The target is a glutaredoxin domain-containing protein from Providencia: MENKLSQNVIIYTTPTCPDCRQLKEWLTKMYIPFEERDLTDPHIMAEAKARTGVRVAPITLIGDKVFYGTFISQKPDLIVALGL

The starting binder is an antibody Fv: VH: QVQLVESGGGVVRPGRSLRLSCAASGFTLSDYDMNWVRQAPGKGLEWVAYIEHVEGNTYYRDSVKGRFTISRDDSKNTLYLQMNSLRTEDTAVYYCARDLEKFGDDDIPYSYMDVWGLGTTVTVSS VL: DIVMTQSPLSLSVTPGEPASISCRSSQSLVFSSGHSELDWYLQKPGHSPQLLIYLVSNRFSGVPDRFSGSGSGTEYTLKISRVEAEDVGVYYCMQGRLDPLTFGQGTKLEIK

Predicted complex (target, then binder):
Amino acid sequence: MENKLSQNVIIYTTPTCPDCRQLKEWLTKMYIPFEERDLTDPHIMAEAKARTGVRVAPITLIGDKVFYGTFISQKPDLIVALGL
Amino acid sequence: QVQLVESGGGVVRPGRSLRLSCAASGFTLSDYDMNWVRQAPGKGLEWVAYIEHVEGNTYYRDSVKGRFTISRDDSKNTLYLQMNSLRTEDTAVYYCARDLEKFGDDDIPYSYMDVWGLGTTVTVSS
Amino acid sequence: DIVMTQSPLSLSVTPGEPASISCRSSQSLVFSSGHSELDWYLQKPGHSPQLLIYLVSNRFSGVPDRFSGSGSGTEYTLKISRVEAEDVGVYYCMQGRLDPLTFGQGTKLEIK
């Protein structure tokens, strides 16, 4: 199994977003370390737009790969990207 | 009372430059993200460029990247579009539009263009 | 880029009759809790565009309740329950989910 610390996972979320909660719960359950950034901070919103071009939540960033949309829609692609 | 007024359009030959202005009144321009949207004669709306208000980052449609520059002057409450190396396909009415960013229920982010200018016409022809 | 496809591109409606305009996206516009970043704009003849509906179904301030929006995923609909003469113009759907922002081709509404 590859060193998961070399796969930097960043999620862009908002505090009460249901799909953001599902994403966090799943990553925790799968023992995937991640950094959470709060889109309600205007500087984080500007950062997310600059890095991804995505204007919605949640956003998952794994290295240079960008995943967005509902948790259910992201999950199959996240499984592949994380080697699960 | 909120208003956007574009100016600076005209008729130019291909390869020339024009600078469009968008004067804002009734609100502080630097508090909002701003867009340029164009409409070719008899055609639909096409997004051109965007400047976000927090960090001042700029975004462009691919067909104008490297030729157009969106900017603003906060002291004049005015948005600009510098258009270089103009092509016949750039012929359009150009609108500036204010982008209102909101968070709805469950802190869900969204935005829409709530205030549009009157438009200024750019014609690029031989 | 997300391609937005409207149908019909033109329609002619008798006053008082309903109208329906469809908008299809090349990928899902759904993001969280079933919300979609899909807006509708109206451009009346000789005027600049104006916001009509945001987030699929929310009427912007001052928009009459004969306008309604619906849809999810890749398919969205704008309905006018009883068309009036003031509704003449070109209707555009727009996605705000991913840069670059993209509009449909427009649907021209005319009165018979």

The site spans the target's Thr14 to Asp19, a partly helical stretch from Leu39 to Ala50, and loop residues Gly53 to Ala57 and Tyr68. Antibody positions are numbered sequentially along each chain. All structures and binding changes here are computed by a model, not measured. Each mutant is built on and compared with the template, the best design so far.

What happens on mutating light-chain serine 33 to glycine? This CDR-L1 serine rests against target Pro18, and its backbone hydrogen-bonds to target Asp19.

Prediction: Computed affinity is much higher, and this mutant becomes the template. Glycine gives up the Pro18 contact but keeps the backbone bond. Light-chain Ser32 now meets target Cys17 and heavy-chain Phe103 reaches target Thr14, while heavy-chain Pro109 leaves target Met45. Removing the side chain probably lets the loop settle more closely.

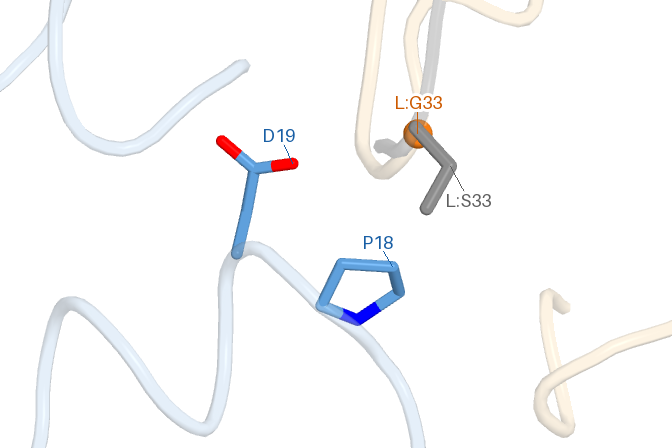
Light-chain serine 33 to glycine beside target Pro18 and Asp19, with the old residue in gray, the new in orange and the target's in blue. Only one of the repeated predictions is pictured each time, with dashes for its possible hydrogen bonds; some don't hold up in repeat predictions, and the text doesn't count them.

What if we mutate heavy-chain glutamate 101 to lysine and phenylalanine 103 to lysine? Both lie in CDR-H3. The glutamate forms a salt bridge with target Lys49 and touches Met45, while the ring lies against target Thr14, Leu39, Thr40 and Met45.

Prediction: The mutant scores far below the template. No reliable bound pose emerges, so there are no new contacts to read. Repulsion from Lys49 and loss of the ring's packing are both plausible causes.

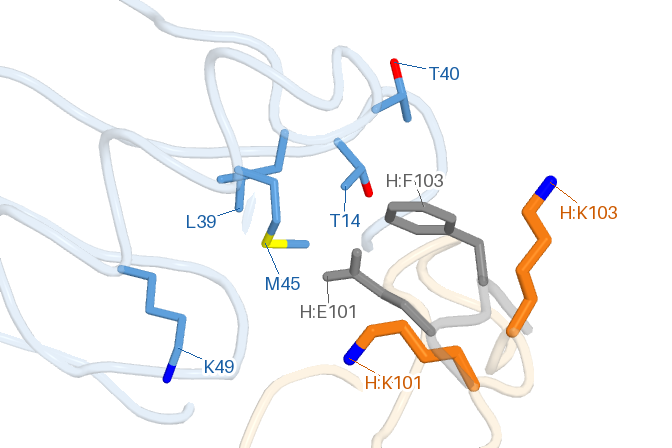
Heavy-chain glutamate 101 to lysine and phenylalanine 103 to lysine, with target Thr14, Leu39, Thr40, Met45 and Lys49.

How about heavy-chain phenylalanine 103 to serine with aspartate 106 to arginine? The ring covers the patch around target Leu39 and Met45. The aspartate, also in CDR-H3, touches target Pro18 and bonds through its backbone to Thr16 and Cys17.

Prediction: The pair heavily underperforms in silico. Neither new residue holds a lasting contact with the target, and heavy-chain Glu101 slips off target Met45, although heavy-chain Pro109 reaches it again. The loop appears to lose its footing, but this mutant cannot divide the blame between the mutations.

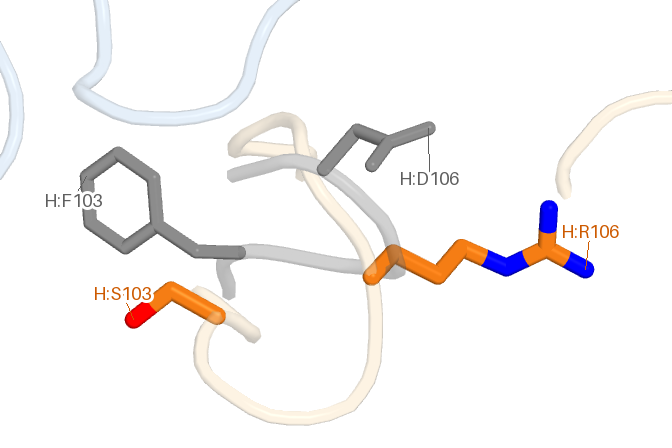
Heavy-chain phenylalanine 103 to serine and aspartate 106 to arginine, with the old binder overlaid on the new pose and no target residue near enough to draw.

What would you expect from light-chain glycine 33 to arginine? The glycine's contact is a backbone hydrogen bond to target Asp19.

Prediction: Modelled affinity is much lower. The backbone bond survives, but arginine forms no salt bridge with Asp19, and light-chain Ser32 loses target Cys17. With glycine ahead of both serine and arginine, room or backbone freedom seems to matter more here than complementary charge.

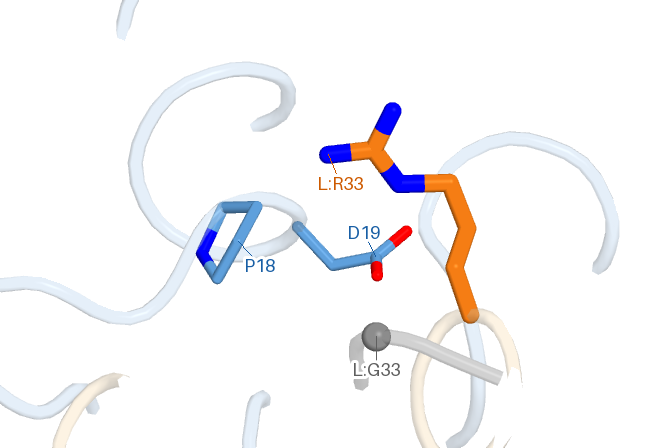
Light-chain glycine 33 to arginine, near target Pro18 and Asp19.

How does heavy-chain leucine 100 to valine fare alongside light-chain aspartate 99 to threonine? The CDR-H3 leucine has no stable contact with the target. The CDR-L3 aspartate forms a salt bridge with target Arg55 and lies against Gly53, bonding backbone to backbone.

Prediction: The pair is computed to be favorable, and both mutations enter the template. Valine still makes no lasting contact. Threonine loses the salt bridge but adds a side-chain hydrogen bond to the Gly53 backbone. Target Arg55 gains hydrogen bonds from heavy-chain Ser111 and the backbone of light-chain Gly96, while losing its packing with heavy-chain Tyr50. This rearranged network may explain the gain, though neither mutation can be credited alone.

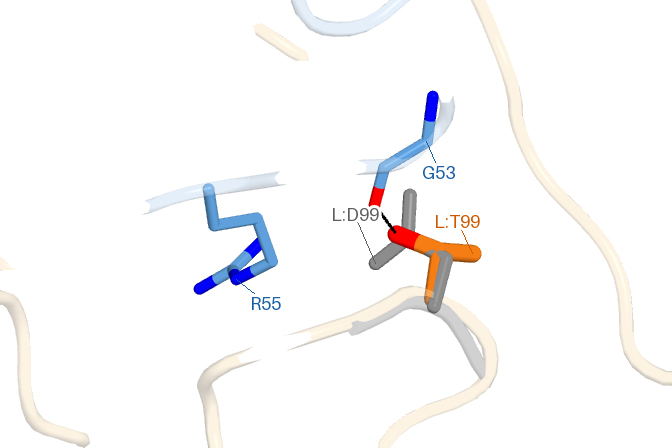
Light-chain aspartate 99 to threonine, with target Gly53 and Arg55.

What follows from light-chain glycine 96 to arginine? This CDR-L3 glycine hydrogen-bonds through its backbone to target Arg55.

Prediction: The mutant falls far below the template in silico, and the model cannot place it on the target with confidence. A long, positive side chain would probably crowd and repel Arg55.

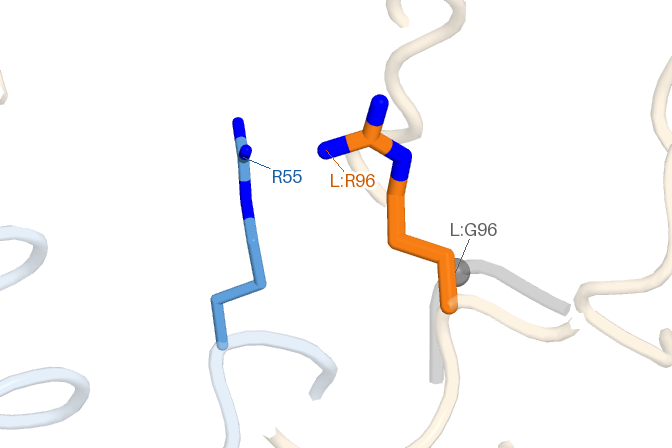
Light-chain glycine 96 to arginine, beside target Arg55.

Where would you rank heavy-chain phenylalanine 103 to glutamine combined with aspartate 107 to tyrosine? The ring contacts target Thr14, Leu39, Thr40 and Met45. The CDR-H3 aspartate sits against target Thr14 and Pro15, bonding to Thr14 by its backbone and Thr16 by its side chain.

Prediction: The combination is computed to be strongly unfavorable. Glutamine only grazes Thr40. Tyrosine lies against Thr14, Pro15 and Thr40 without the aspartate's hydrogen bonds, and heavy-chain Asp106 shifts, losing its backbone bond to target Cys17. Either mutation could be unsettling the loop.

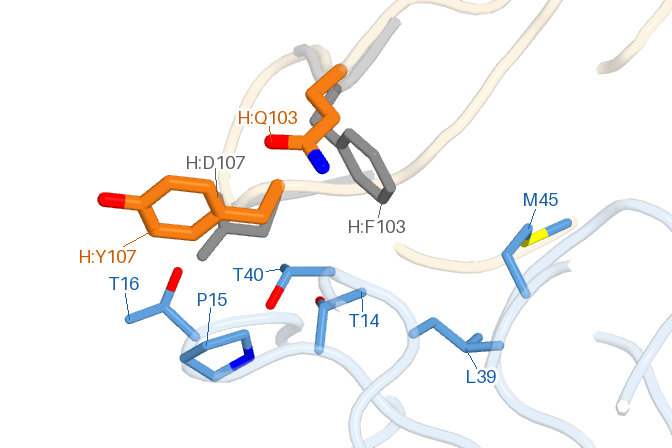
Heavy-chain phenylalanine 103 to glutamine and aspartate 107 to tyrosine, with target Thr14, Pro15, Thr16, Leu39, Thr40 and Met45.

What does heavy-chain phenylalanine 103 to serine do by itself? The ring's partners are again target Thr14, Leu39, Thr40 and Met45.

Prediction: Expected affinity is far lower. Serine keeps no hold on the target, heavy-chain Glu101 loses Met45, and heavy-chain Asp106 and Asp107 lose their backbone bonds to target Cys17 and Thr14, respectively. The ring likely anchors the whole loop. Its removal could suffice to explain the double mutants that put lysine, serine or glutamine here.

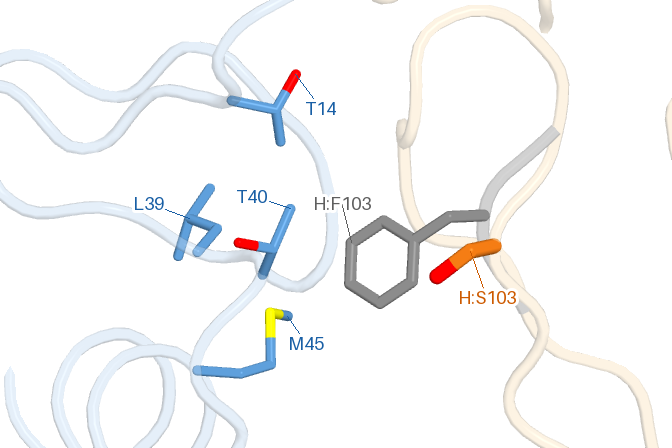
Heavy-chain phenylalanine 103 to serine, with target Thr14, Leu39, Thr40 and Met45.

What about light-chain arginine 97 to methionine? This CDR-L3 residue leans on target Val56 and Tyr68, and its backbone bonds to that of target Arg55.

Prediction: The mutant outperforms the template in silico and replaces it. Methionine keeps the same contacts, and heavy-chain Tyr50 again rests against Arg55. An uncharged, flexible side chain plausibly suits the nonpolar Val56 and the Tyr68 ring better, and it removes a positive charge near Arg55.

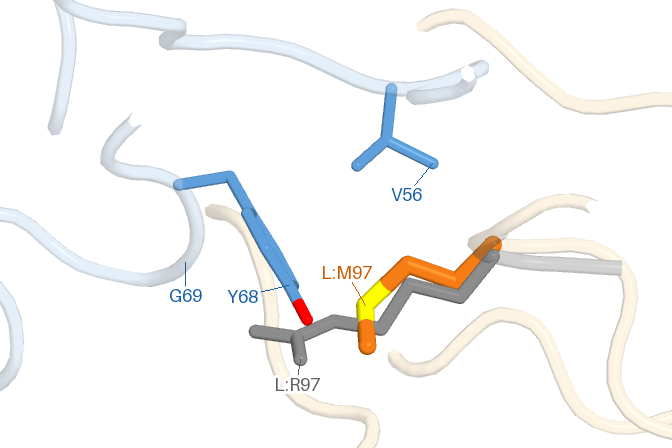
Light-chain arginine 97 to methionine, with target Val56, Tyr68 and Gly69.

What comes of pairing heavy-chain aspartate 106 to threonine with light-chain threonine 99 to isoleucine? The aspartate touches target Pro18 and bonds through its backbone to Thr16 and Cys17. The light-chain threonine bonds to target Gly53 through both backbone and side chain.

Prediction: The mutant scores about level with the template, which stays. Heavy-chain Thr106 reproduces the aspartate's contacts, probably because they rely largely on the backbone. Isoleucine trades the side-chain bond for packing against target Gly53 and Arg55, and heavy-chain Ser111 loses its bond to Arg55. Gains and losses may cancel.

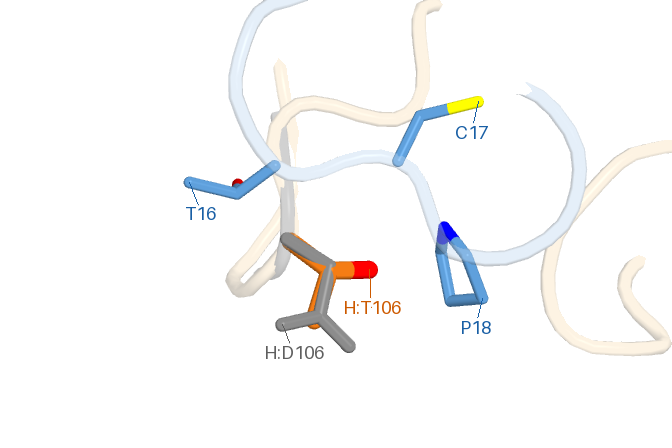
Heavy-chain aspartate 106 to threonine, with target Thr16, Cys17 and Pro18.

How does heavy-chain aspartate 107 to tyrosine fare alone? In this template, the aspartate hydrogen-bonds to target Thr14 and Thr16 and lies against Thr14 and Pro15.

Prediction: Computed affinity is essentially unchanged, and the template stands. Tyrosine loses the bonds to Thr16, keeps the backbone bond to Thr14, and touches target Pro15 and Thr40. This tolerance suggests that the earlier pairing with glutamine suffered mainly from losing heavy-chain Phe103.

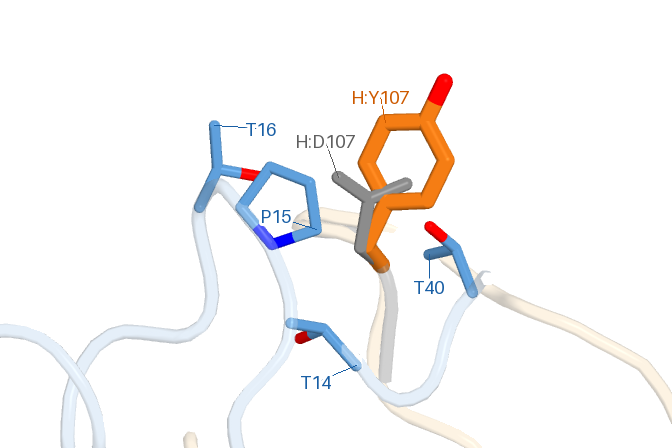
Heavy-chain aspartate 107 to tyrosine, with target Thr14, Pro15, Thr16 and Thr40.

What is the effect of shortening heavy-chain glutamate 55 to aspartate? This CDR-H2 residue hydrogen-bonds to target His43 and touches Ala46.

Prediction: The mutation is computed to be neutral and is not carried forward. Both contacts remain, so the shorter acid apparently reaches this helix just as well.

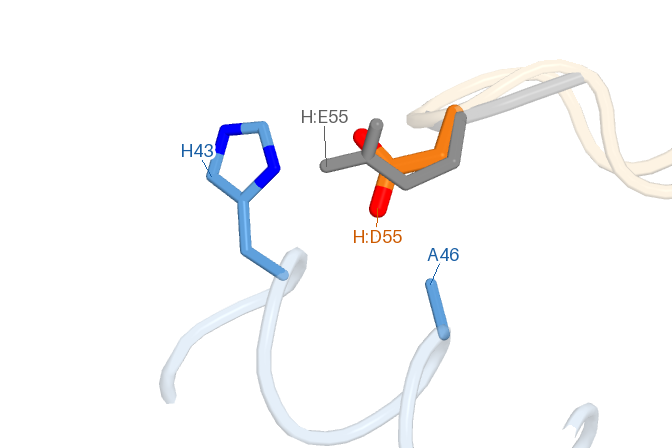
Heavy-chain glutamate 55 to aspartate, with target His43 and Ala46.

Suppose we mutate light-chain leucine 98 to valine and threonine 99 to valine: what then? The CDR-L3 leucine contacts target Val54 and Tyr68, and the threonine hydrogen-bonds to target Gly53.

Prediction: The mutant roughly matches the template in silico and is set aside. Light-chain Val98 keeps the leucine's partners, while light-chain Val99 keeps only the backbone bond. Heavy-chain Tyr50 gains a bond to target Lys49 as heavy-chain Ser111 loses its bond to target Arg55. As with isoleucine, the threonine hydroxyl seems dispensable.

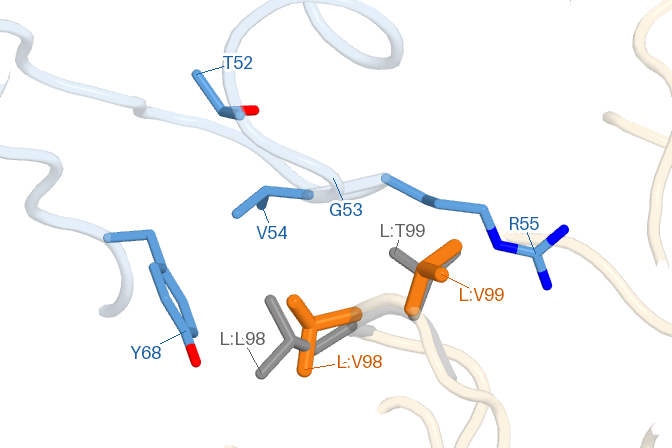
Light-chain leucine 98 to valine and threonine 99 to valine, with target Thr52, Gly53, Val54, Arg55 and Tyr68.

What would light-chain leucine 101 to tyrosine do? This CDR-L3 leucine lies against target Arg55.

Prediction: Modelled affinity is about the same, so the template keeps leucine. Tyrosine retains the packing and adds a hydrogen bond to Arg55, but heavy-chain Tyr50 loses its own bond and packing there, bonding to target Lys49 instead. The new bond appears to substitute for an existing one.

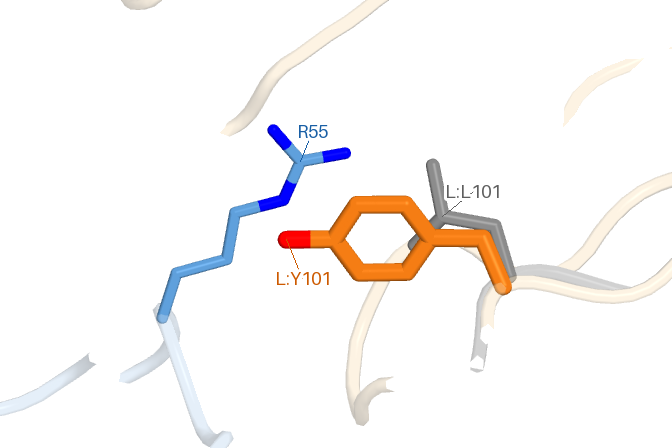
Light-chain leucine 101 to tyrosine, beside target Arg55.

What happens with heavy-chain aspartate 107 to alanine? The aspartate rests on target Thr14 and Pro15 and hydrogen-bonds to Thr14 and Thr16.

Prediction: The mutant scores on a par with the template, which is retained. Only the backbone bond to Thr14 remains. Since aspartate, tyrosine and alanine fare alike, this side chain probably contributes little despite its contacts.

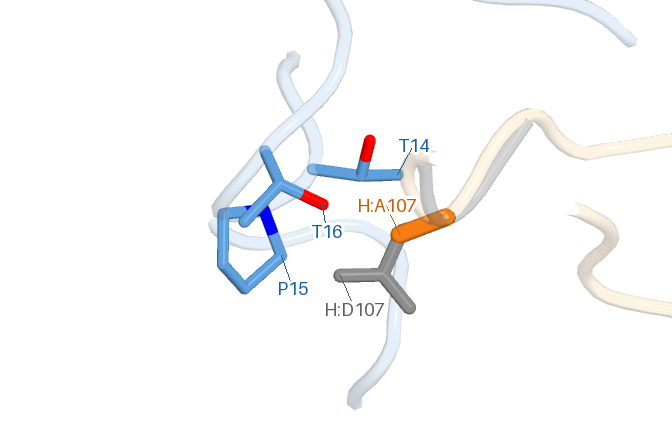
Heavy-chain aspartate 107 to alanine, with target Thr14, Pro15 and Thr16.

The best design overall carries heavy-chain leucine 100 to valine, together with light-chain serine 33 to glycine, arginine 97 to methionine and aspartate 99 to threonine. Its predicted affinity is much higher than the starting binder's, and its interface is modelled with confidence.

Its sequence is: VH: QVQLVESGGGVVRPGRSLRLSCAASGFTLSDYDMNWVRQAPGKGLEWVAYIEHVEGNTYYRDSVKGRFTISRDDSKNTLYLQMNSLRTEDTAVYYCARDVEKFGDDDIPYSYMDVWGLGTTVTVSS VL: DIVMTQSPLSLSVTPGEPASISCRSSQSLVFSGGHSELDWYLQKPGHSPQLLIYLVSNRFSGVPDRFSGSGSGTEYTLKISRVEAEDVGVYYCMQGMLTPLTFGQGTKLEIK

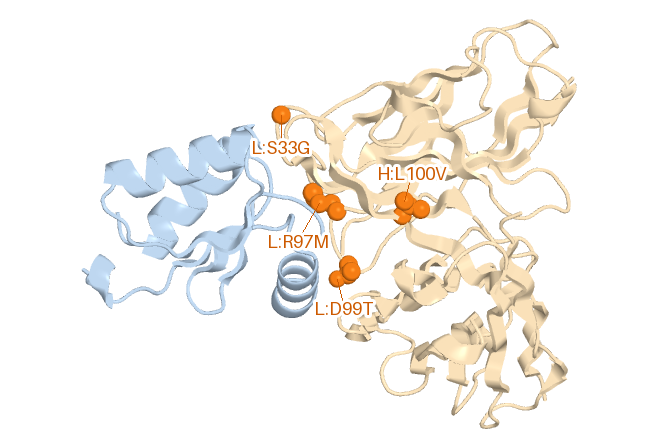
The final complex, with the target in pale blue, the binder in pale orange and side chains that differ from the start as orange spheres.

What, then, does this target want from a binder? The predictions favor a large hydrophobic side chain at heavy-chain 103, where phenylalanine covers target Thr14, Leu39, Thr40 and Met45. They favor glycine at light-chain 33 and 96, and methionine over arginine at light-chain 97, against target Val56 and Tyr68. At light-chain 99 they accept uncharged, branched residues, though these appear only in double mutants. The favored design also meets target Lys49 with heavy-chain Asp33 and Glu101, and target Arg55 with heavy-chain Asp99, although no mutant isolates those salt bridges.

The predictions leave latitude at heavy-chain 107 and accept either acid at heavy-chain 55, threonine at heavy-chain 106, valine at light-chain 98 and tyrosine at light-chain 101. They argue against small or polar replacements for heavy-chain Phe103, and against arginine in place of either of those light-chain glycines, even when a target acid lies nearby.